Client: How does a binder grip a helical surface where greasy methionine, leucine and tryptophan side chains lie among charged ones? It has to cover the former without burying the latter unpaired. My target is an HTH HARE-type domain-containing protein from Halioglobus.

Target sequence: MNHPLLTVTDKVMNMIRSMVCLAMRVAHRRGATSDEIADFLSDWAPDSPGVYHTGLIERALEDLMSEGKVFQAGARWYLAGAVR

Starting nanobody: EVQLQASGGGLVQAGGSLRLSCAASRSISDLFAMGWYRQAPGKQRELVASITSGGNTIYPDSVKGRFAISRDNAENTVYLQMNSLKPEDTAVYYCNTQDYDVRDFWGQGTQVTVSS

Predicted structure:
């Protein structure tokens, strides 16, 4: 289904998912909570205050988990083995 | 599919500099990020620099202030300037791209050896 609003939403979420994955590779290789990831991204990209809300980070992590790229153990999220 | 060709490695004395290049087979402006990873014998591959499509750069603390990543979209090429090299920087360096679906594409490695 191609829907213009869905396409715009997908581009935003793809960007957030990609940023989360990069953050975990550089600073959170041993796992992180969604709050820790949000704090890291907010510090890294200070020109976008408040963009990296914990809620959006959690949605991105759930999407990544459905694709096998991360997994959750308790409150902590981890990179899946193929990603370094 | 993106094919990546890394070059510029070699032998250098501690305190020296090297510049790595990574040429992509297609436009890099459509990718989320390009970056450099390194792997020393017996160690896991680690990120040493990444640059996003928006121009944001990121480095782990181990190389921050010594390494600088840049890109040339017209040449579809990413560069890693490595300064103040130390023997612990010795590794095979890999160019990488990540698309907006969090898919990774890897180049062949280039050896960097830093002698004391």
């Amino acid at each position: 289904m191609n829907h213009p609003l869905l396409t715009v939403t997908d581009k935003v979420m793809n960007m957030i998912r990609s940023m989360v994955c990069l953050a975990m590779r550089v600073a959170h290789r041993r796992g992180a909570t969604s709050d820790e990831i949000a704090d890291f991204l907010s510090d890294w990209a200070p020109d976008s205050p408040g963009v990296y809300h914990t809620g959006l980070i959690e949605r991105a992590l759930e999407d990544l988990m459905s694709e096998g790229k991360v997994f959750q153990a308790g409150a902590r999220w981890y990179l899946a083995g193929a990603v370094r | 599919e993106v094919q990546l060709q890394a070059s510029g490695g070699g032998l250098v004395q501690a305190g020296g500099s090297l510049r790595l290049s990574c040429a992509a087979s297609r436009s890099i402006s459509d990718l989320f990020a390009m970056g450099w990873y390194r792997q020393a014998p017996g160690k896991q591959r680690e990120l040493v620099a990444s640059i996003t499509s928006g121009g944001n750069t990121i480095y782990p603390d181990s190389v921050k202030g010594r390494f600088a990543i840049s890109r040339d979209n017209a040449e579809n090429t990413v560069y890693l300037q490595m300064n103040s090299l130390k023997p612990e920087d010795t590794a095979v360096y890999y160019c990488n791209t990540q698309d907006y679906d969090v898919r990774d594409f890897w180049g062949q490695g280039t050896q960097v050896t830093v002698s004391s």

Consultant: Every structure and binding effect here is computed, not measured. Numbering runs sequentially along each chain. Initially, binder F32 in CDR1 rests on target S18, M19 and L22, while CDR2 gathers around target W44. Binder Y37 in the framework joins Q98 and D104 of CDR3 in making polar contacts with target R25.

Client: Would the nanobody bind better or worse after F32I, D101H and D104N?

Consultant: Far worse, by the prediction, so the starting design remains our baseline. No reliable pose emerges. The mutant removes the ring over target M19 and L22, the charge paired with target R25, and a loosely engaged CDR3 aspartate. Any of these could matter.

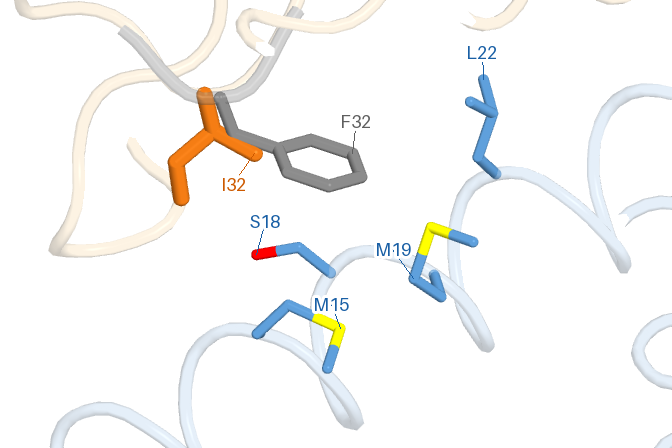
F32I overlaid on the earlier pose near target M15, S18, M19 and L22, with the old side chain gray, the new orange and target residues blue. Here and below, any dashes link polar atoms that lie close in one sampled model; the discussion ignores those that don't recur across predictions.

Client: Does binding survive N56I intact?

Consultant: Yes, and it is predicted to improve. The CDR2 asparagine touches target W44, while isoleucine reaches both W44 and A45. A nonpolar side chain probably suits this patch better, even though binder L47 and I58 lose some contacts. N56I enters the baseline.

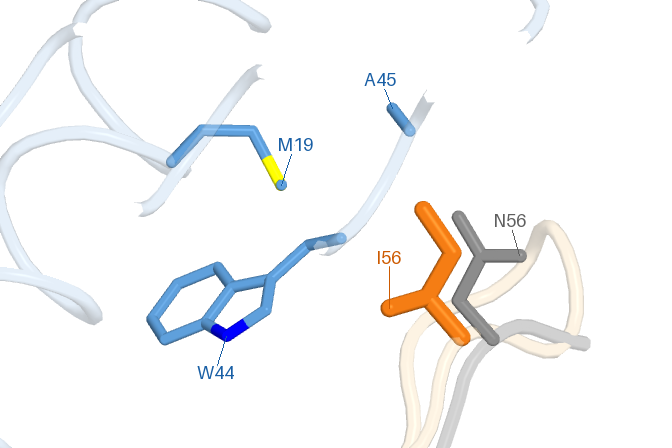
N56I beside target M19, W44 and A45.

Client: True or false: G54S with D104P would cost some binding.

Consultant: False; modelled binding increases, and both are kept. Binder position 54 in CDR2 has no steady contact either way. Proline gives up the salt bridge to target R25 and lies against target V83 and R84, while binder R45 and D101 gain hydrogen bonds to target H28 and K69, respectively. These may compensate, but neither substitution is isolated.

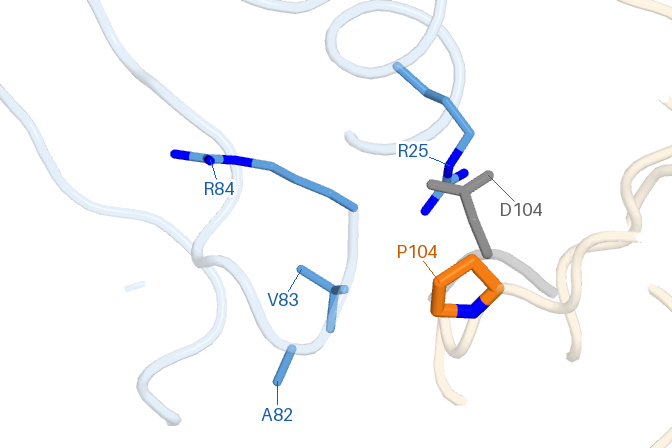
D104P near target R25, A82, V83 and R84, with the old binder overlaid on the new pose.

Client: What is the expected affinity change for Q98L, Y100S and V102R, all in CDR3?

Consultant: A large predicted decrease, with no dependable pose. Leucine cannot make the hydrogen bonds from binder Q98 to target R25 and the S18 backbone. Arginine replaces a compact valine against target C21 and K69, and binder Y100 only grazes target S18 beforehand. The blame cannot be divided here.

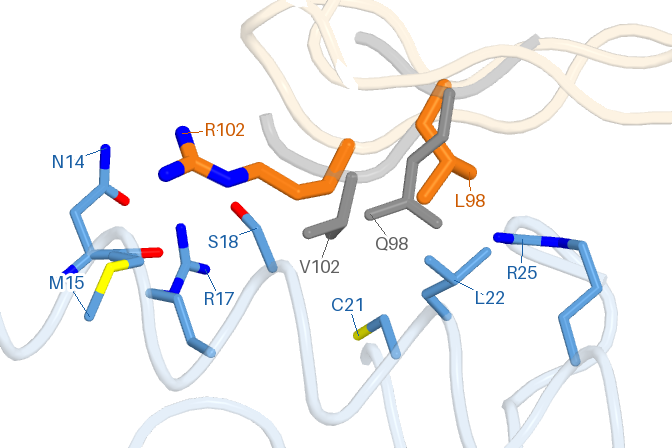
V102R and Q98L overlaid on the earlier pose near target N14, R17, S18, C21, L22 and R25.

Client: Better or worse with just Y100S and V102R?

Consultant: Far worse again, the calculation suggests, and the pose remains uncertain. Keeping binder Q98 does not rescue this pair.

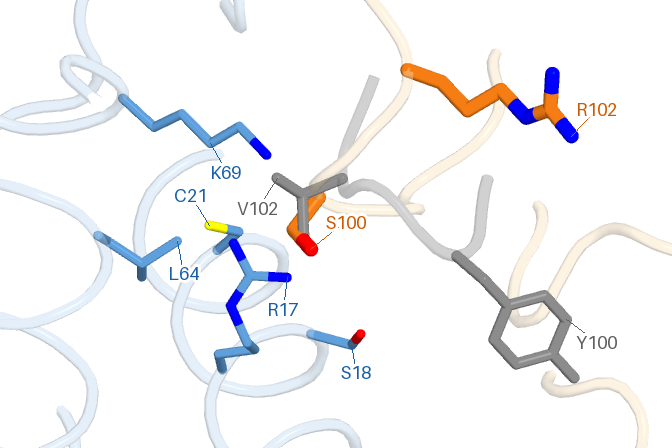
V102R and Y100S overlaid on the earlier pose near target R17, S18, C21, L64 and K69.

Client: Does binding survive F32Y, T52I and D101Y?

Consultant: No, it is predicted to weaken sharply, and the mutant cannot be placed confidently. In the baseline, F32 lies on target S18 and M19, T52 in CDR2 skims target M19 and L22, and D101 forms a salt bridge with target K69. Losing that charge pair is one plausible cause; adding a hydroxyl near the methionine is another.

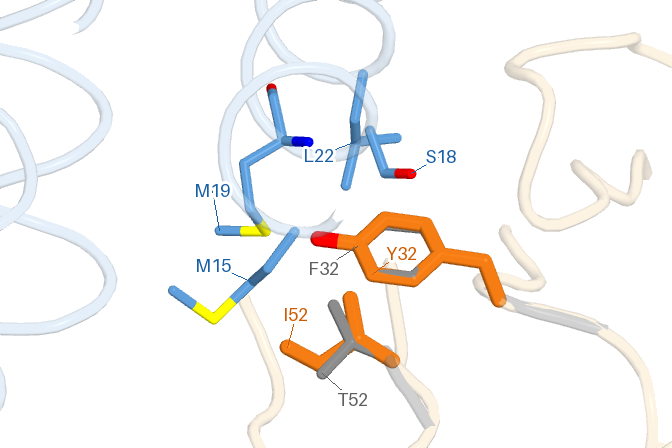
F32Y and T52I overlaid on the earlier pose near target M15, S18, M19 and L22.

Client: True or false: V102R alone would cost binding.

Consultant: True, the computed loss is large. With no trustworthy pose, I can only infer that this version of CDR3 cannot accommodate a long cation where valine meets target C21 and the positively charged K69. The baseline still carries only G54S, N56I and D104P.

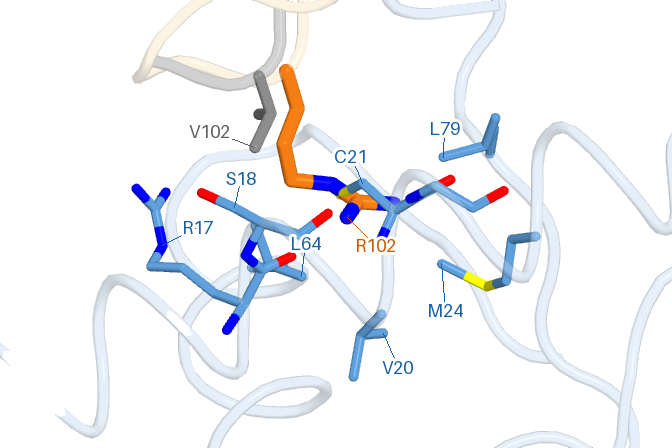
V102R overlaid on the earlier pose near target R17, S18, C21 and L64.

Client: What affinity change should I expect from Q98L, V102R and P104D together?

Consultant: A predicted increase, making this the baseline. Binder L98 trades glutamine's hydrogen bonds for nonpolar contact with target L22. Binder R102 still touches target C21, but now hydrogen-bonds to N14 and S18 and forms a salt bridge with E67. Binder D104 leaves proline's contacts behind to pair with target R25 again, and binder Y37 regains its hydrogen bond there.

So a substitution that is harmful alone can belong to a favorable combination. Perhaps its companions let the loop present arginine to suitable partners.

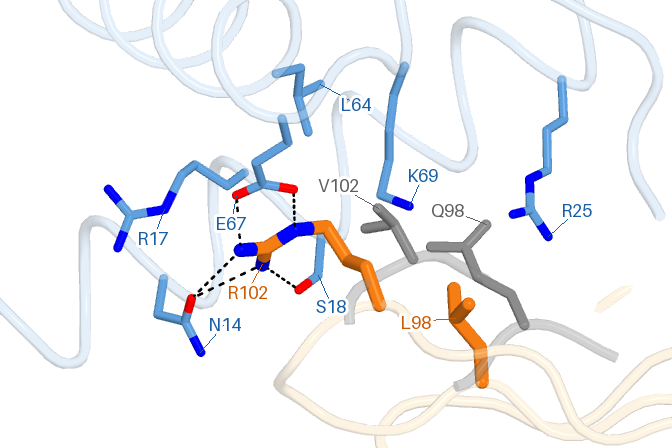
V102R and Q98L among target N14, R17, S18, R25, L64, E67 and K69.

Client: Would it bind better or worse after D104E?

Consultant: Much worse, according to the prediction. Glutamate keeps the salt bridge to target R25, and binder Q44 gains a hydrogen bond to target R29. However, binder Y37 and W106 lose contact with target V83, and W106 loses its hydrogen bond to the target's R84 backbone. The extra methylene may disturb the neighboring framework's fit.

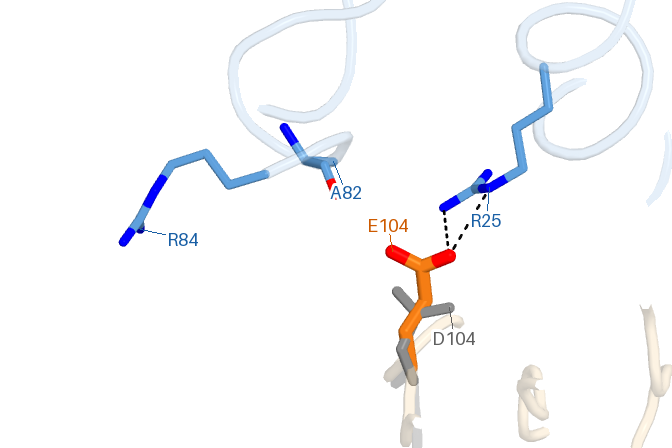
D104E beside target R25, A82 and R84.

Client: Does binding come through F32Y and S50A intact?

Consultant: No, modelled binding falls steeply. Tyrosine keeps phenylalanine's contacts with target S18 and M19 but loses L22, and binder W106 disengages from target R84. Binder position 50 in CDR2 just brushes target L22 either way. I suspect the added hydroxyl suits this greasy patch poorly, though the pairing prevents a firm attribution.

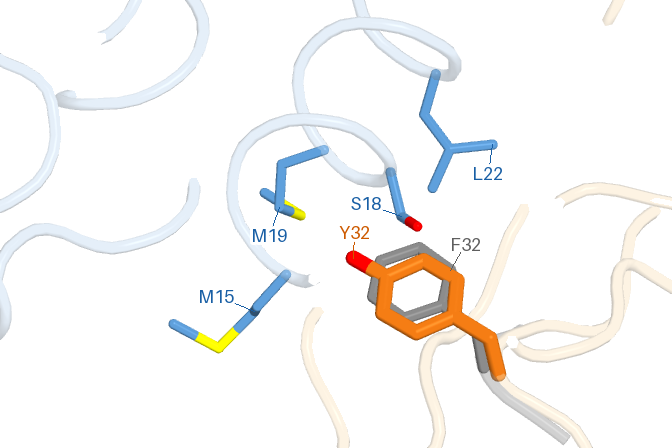
F32Y beside target M15, S18, M19 and L22.

Client: True or false: S50A, I56F and Y100V would sacrifice some binding.

Consultant: True, predicted binding declines, and the pose changes. Binder A50 now sits against target L22, while position 56 moves from target M19 and W44 to M15, S18 and M19. Binder position 100 loses its backbone hydrogen bond to target N14 and hardly reaches R25. Leaving the tryptophan may be costly, but the rearrangement obscures individual effects.

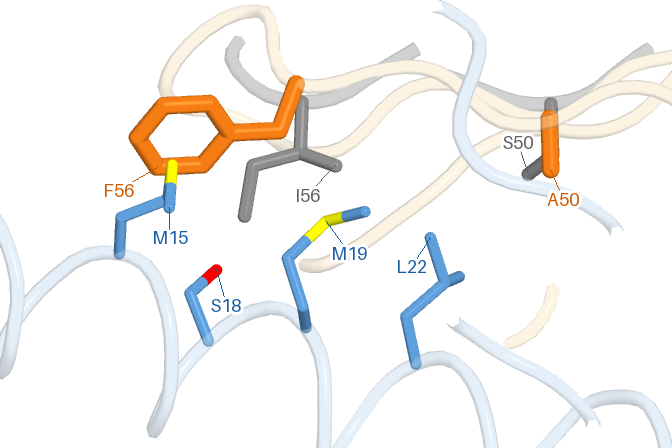
I56F and S50A near target M15, S18, M19 and L22, with the old binder overlaid on the new pose.

Client: What is the expected affinity change for S50G, I56M and I58K in CDR2?

Consultant: A large computed drop. Glycine loses serine's faint touch on target L22. Methionine exchanges target M19 for A45, and lysine exchanges target L22 for F40. Both still reach target W44, so that contact alone seems insufficient. Uncovering the nonpolar helix face or placing a charge beside it may hurt, as may the framework contacts lost at target H28, V83 and R84.

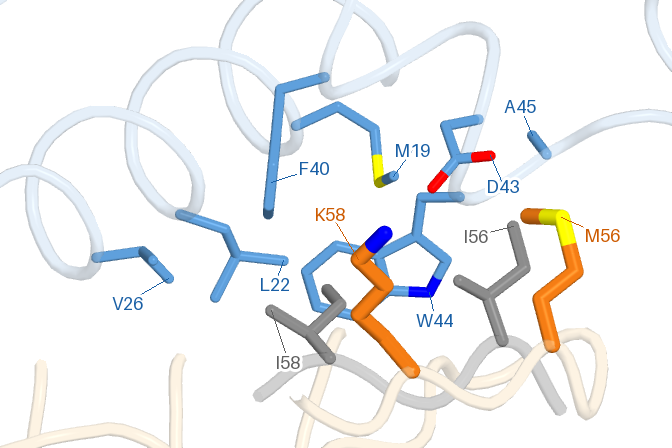
I58K and I56M among target M19, L22, V26, F40, D43, W44 and A45.

Client: Better or worse after R102K?

Consultant: Worse, as modelled. Lysine retains the salt bridge to target E67 and touches L64, but lacks arginine's hydrogen bonds to target N14 and S18 and its fit along R17, S18 and C21. Arginine's broad guanidinium group apparently supplies more than charge.

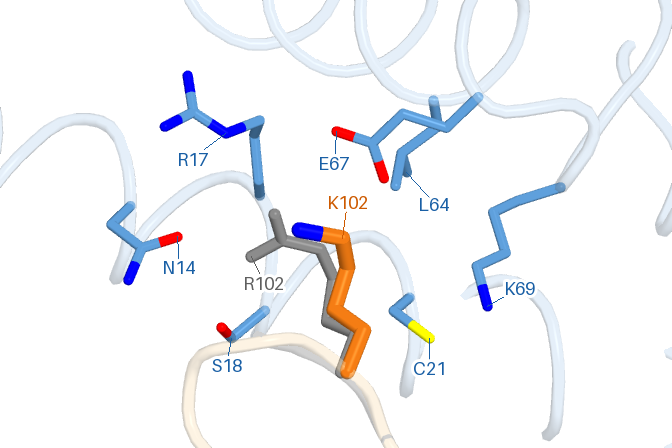
R102K among target N14, R17, S18, C21, L64, E67 and K69.

Client: Does binding survive I56P intact?

Consultant: No, it is expected to weaken. Proline stays on target W44 but loses M19. Binder T52 and T57 gain contacts with target W44, and binder I58 with target V26, without making up the difference. Proline's shorter reach or constrained backbone could be responsible.

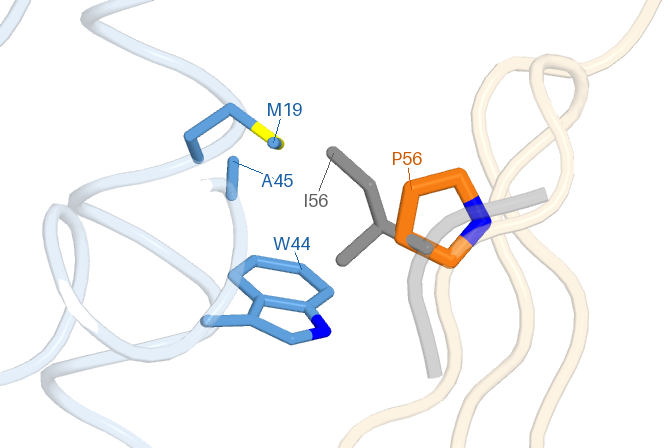
I56P beside target M19, W44 and A45.

Client: True or false: D104N would cost binding.

Consultant: True, and the predicted loss is severe, leaving no convincing pose. Asparagine has about aspartate's size but cannot form its salt bridge with target R25. That charge seems important in this baseline, although proline manages without it in an earlier one, possibly through its different contacts.

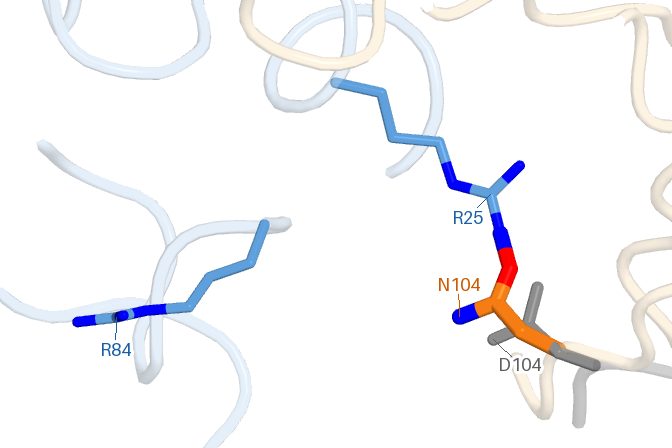
D104N beside target R25 and R84.

Client: What happens to the expected affinity with R102Y?

Consultant: It falls a long way in the calculation. Tyrosine hydrogen-bonds to target N14 and R17 and reaches L64 and K69, but gives up arginine's salt bridge with target E67 and its contact with C21. A well-connected ring seems a poor replacement for those interactions.

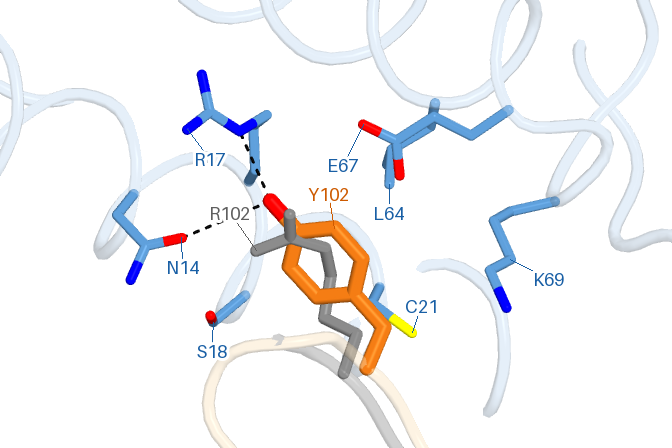
R102Y among target N14, R17, S18, C21, L64, E67 and K69.

Client: Would it bind better or worse after the reversion R102V?

Consultant: Worse, the prediction says, so arginine stays. Valine nestles against target R17, C21, L64 and K69, with a backbone hydrogen bond to K69, but lacks arginine's polar links to target N14, S18 and E67. This isolates a benefit from arginine once binder L98 and D104 are present. Valine is uncharged like tyrosine yet fares less badly, perhaps because it fits more easily.

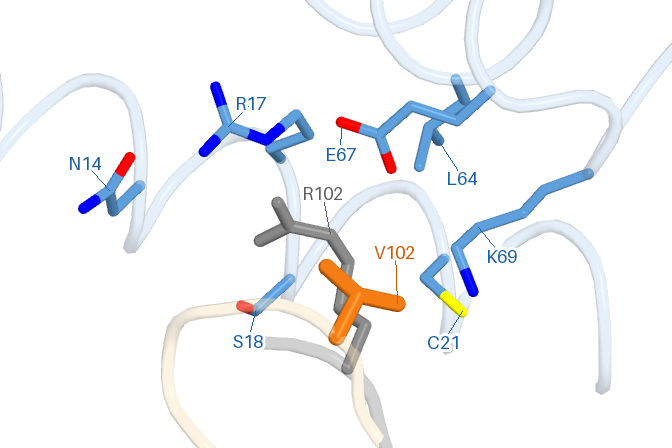
R102V among target N14, R17, S18, C21, L64, E67 and K69.

Client: Which design comes out best overall?

Consultant: The one carrying G54S, N56I, Q98L and V102R, with the original D104 restored. Its predicted binding is far better than the starting nanobody's, and its interface is modelled with confidence.

Final sequence: EVQLQASGGGLVQAGGSLRLSCAASRSISDLFAMGWYRQAPGKQRELVASITSSGITIYPDSVKGRFAISRDNAENTVYLQMNSLKPEDTAVYYCNTLDYDRRDFWGQGTQVTVSS

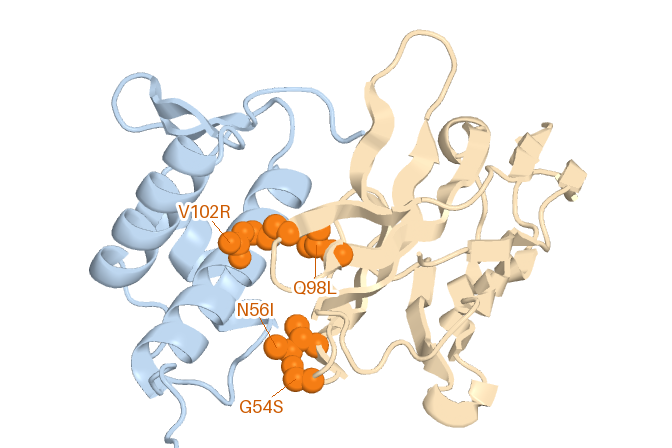
The whole final complex, with the target pale blue, the binder pale orange and side chains that differ from the start as orange spheres.

Client: What does this target want from a binder?

Consultant: The predictions favor nonpolar cover over target M19, L22 and W44, supplied by binder F32, I56, I58 and L98. The evidence is clearest at 56, where isoleucine beats asparagine and proline in single substitutions. Beside that patch, they favor closely fitted polar partners: binder D104 and Y37 for target R25, and binder R102 for target N14, S18 and E67, with arginine's advantage seen only alongside binder L98 and D104. Framework residues extend the interface, R45 and E46 meeting target H28, and W106 meeting target V83 and R84.

In this setting, the predictions argue against lengthening or neutralizing binder D104 and against lysine, valine or tyrosine at 102. Replacing binder F32 or putting a charge at 58 also looks risky, though that evidence comes only from combined substitutions.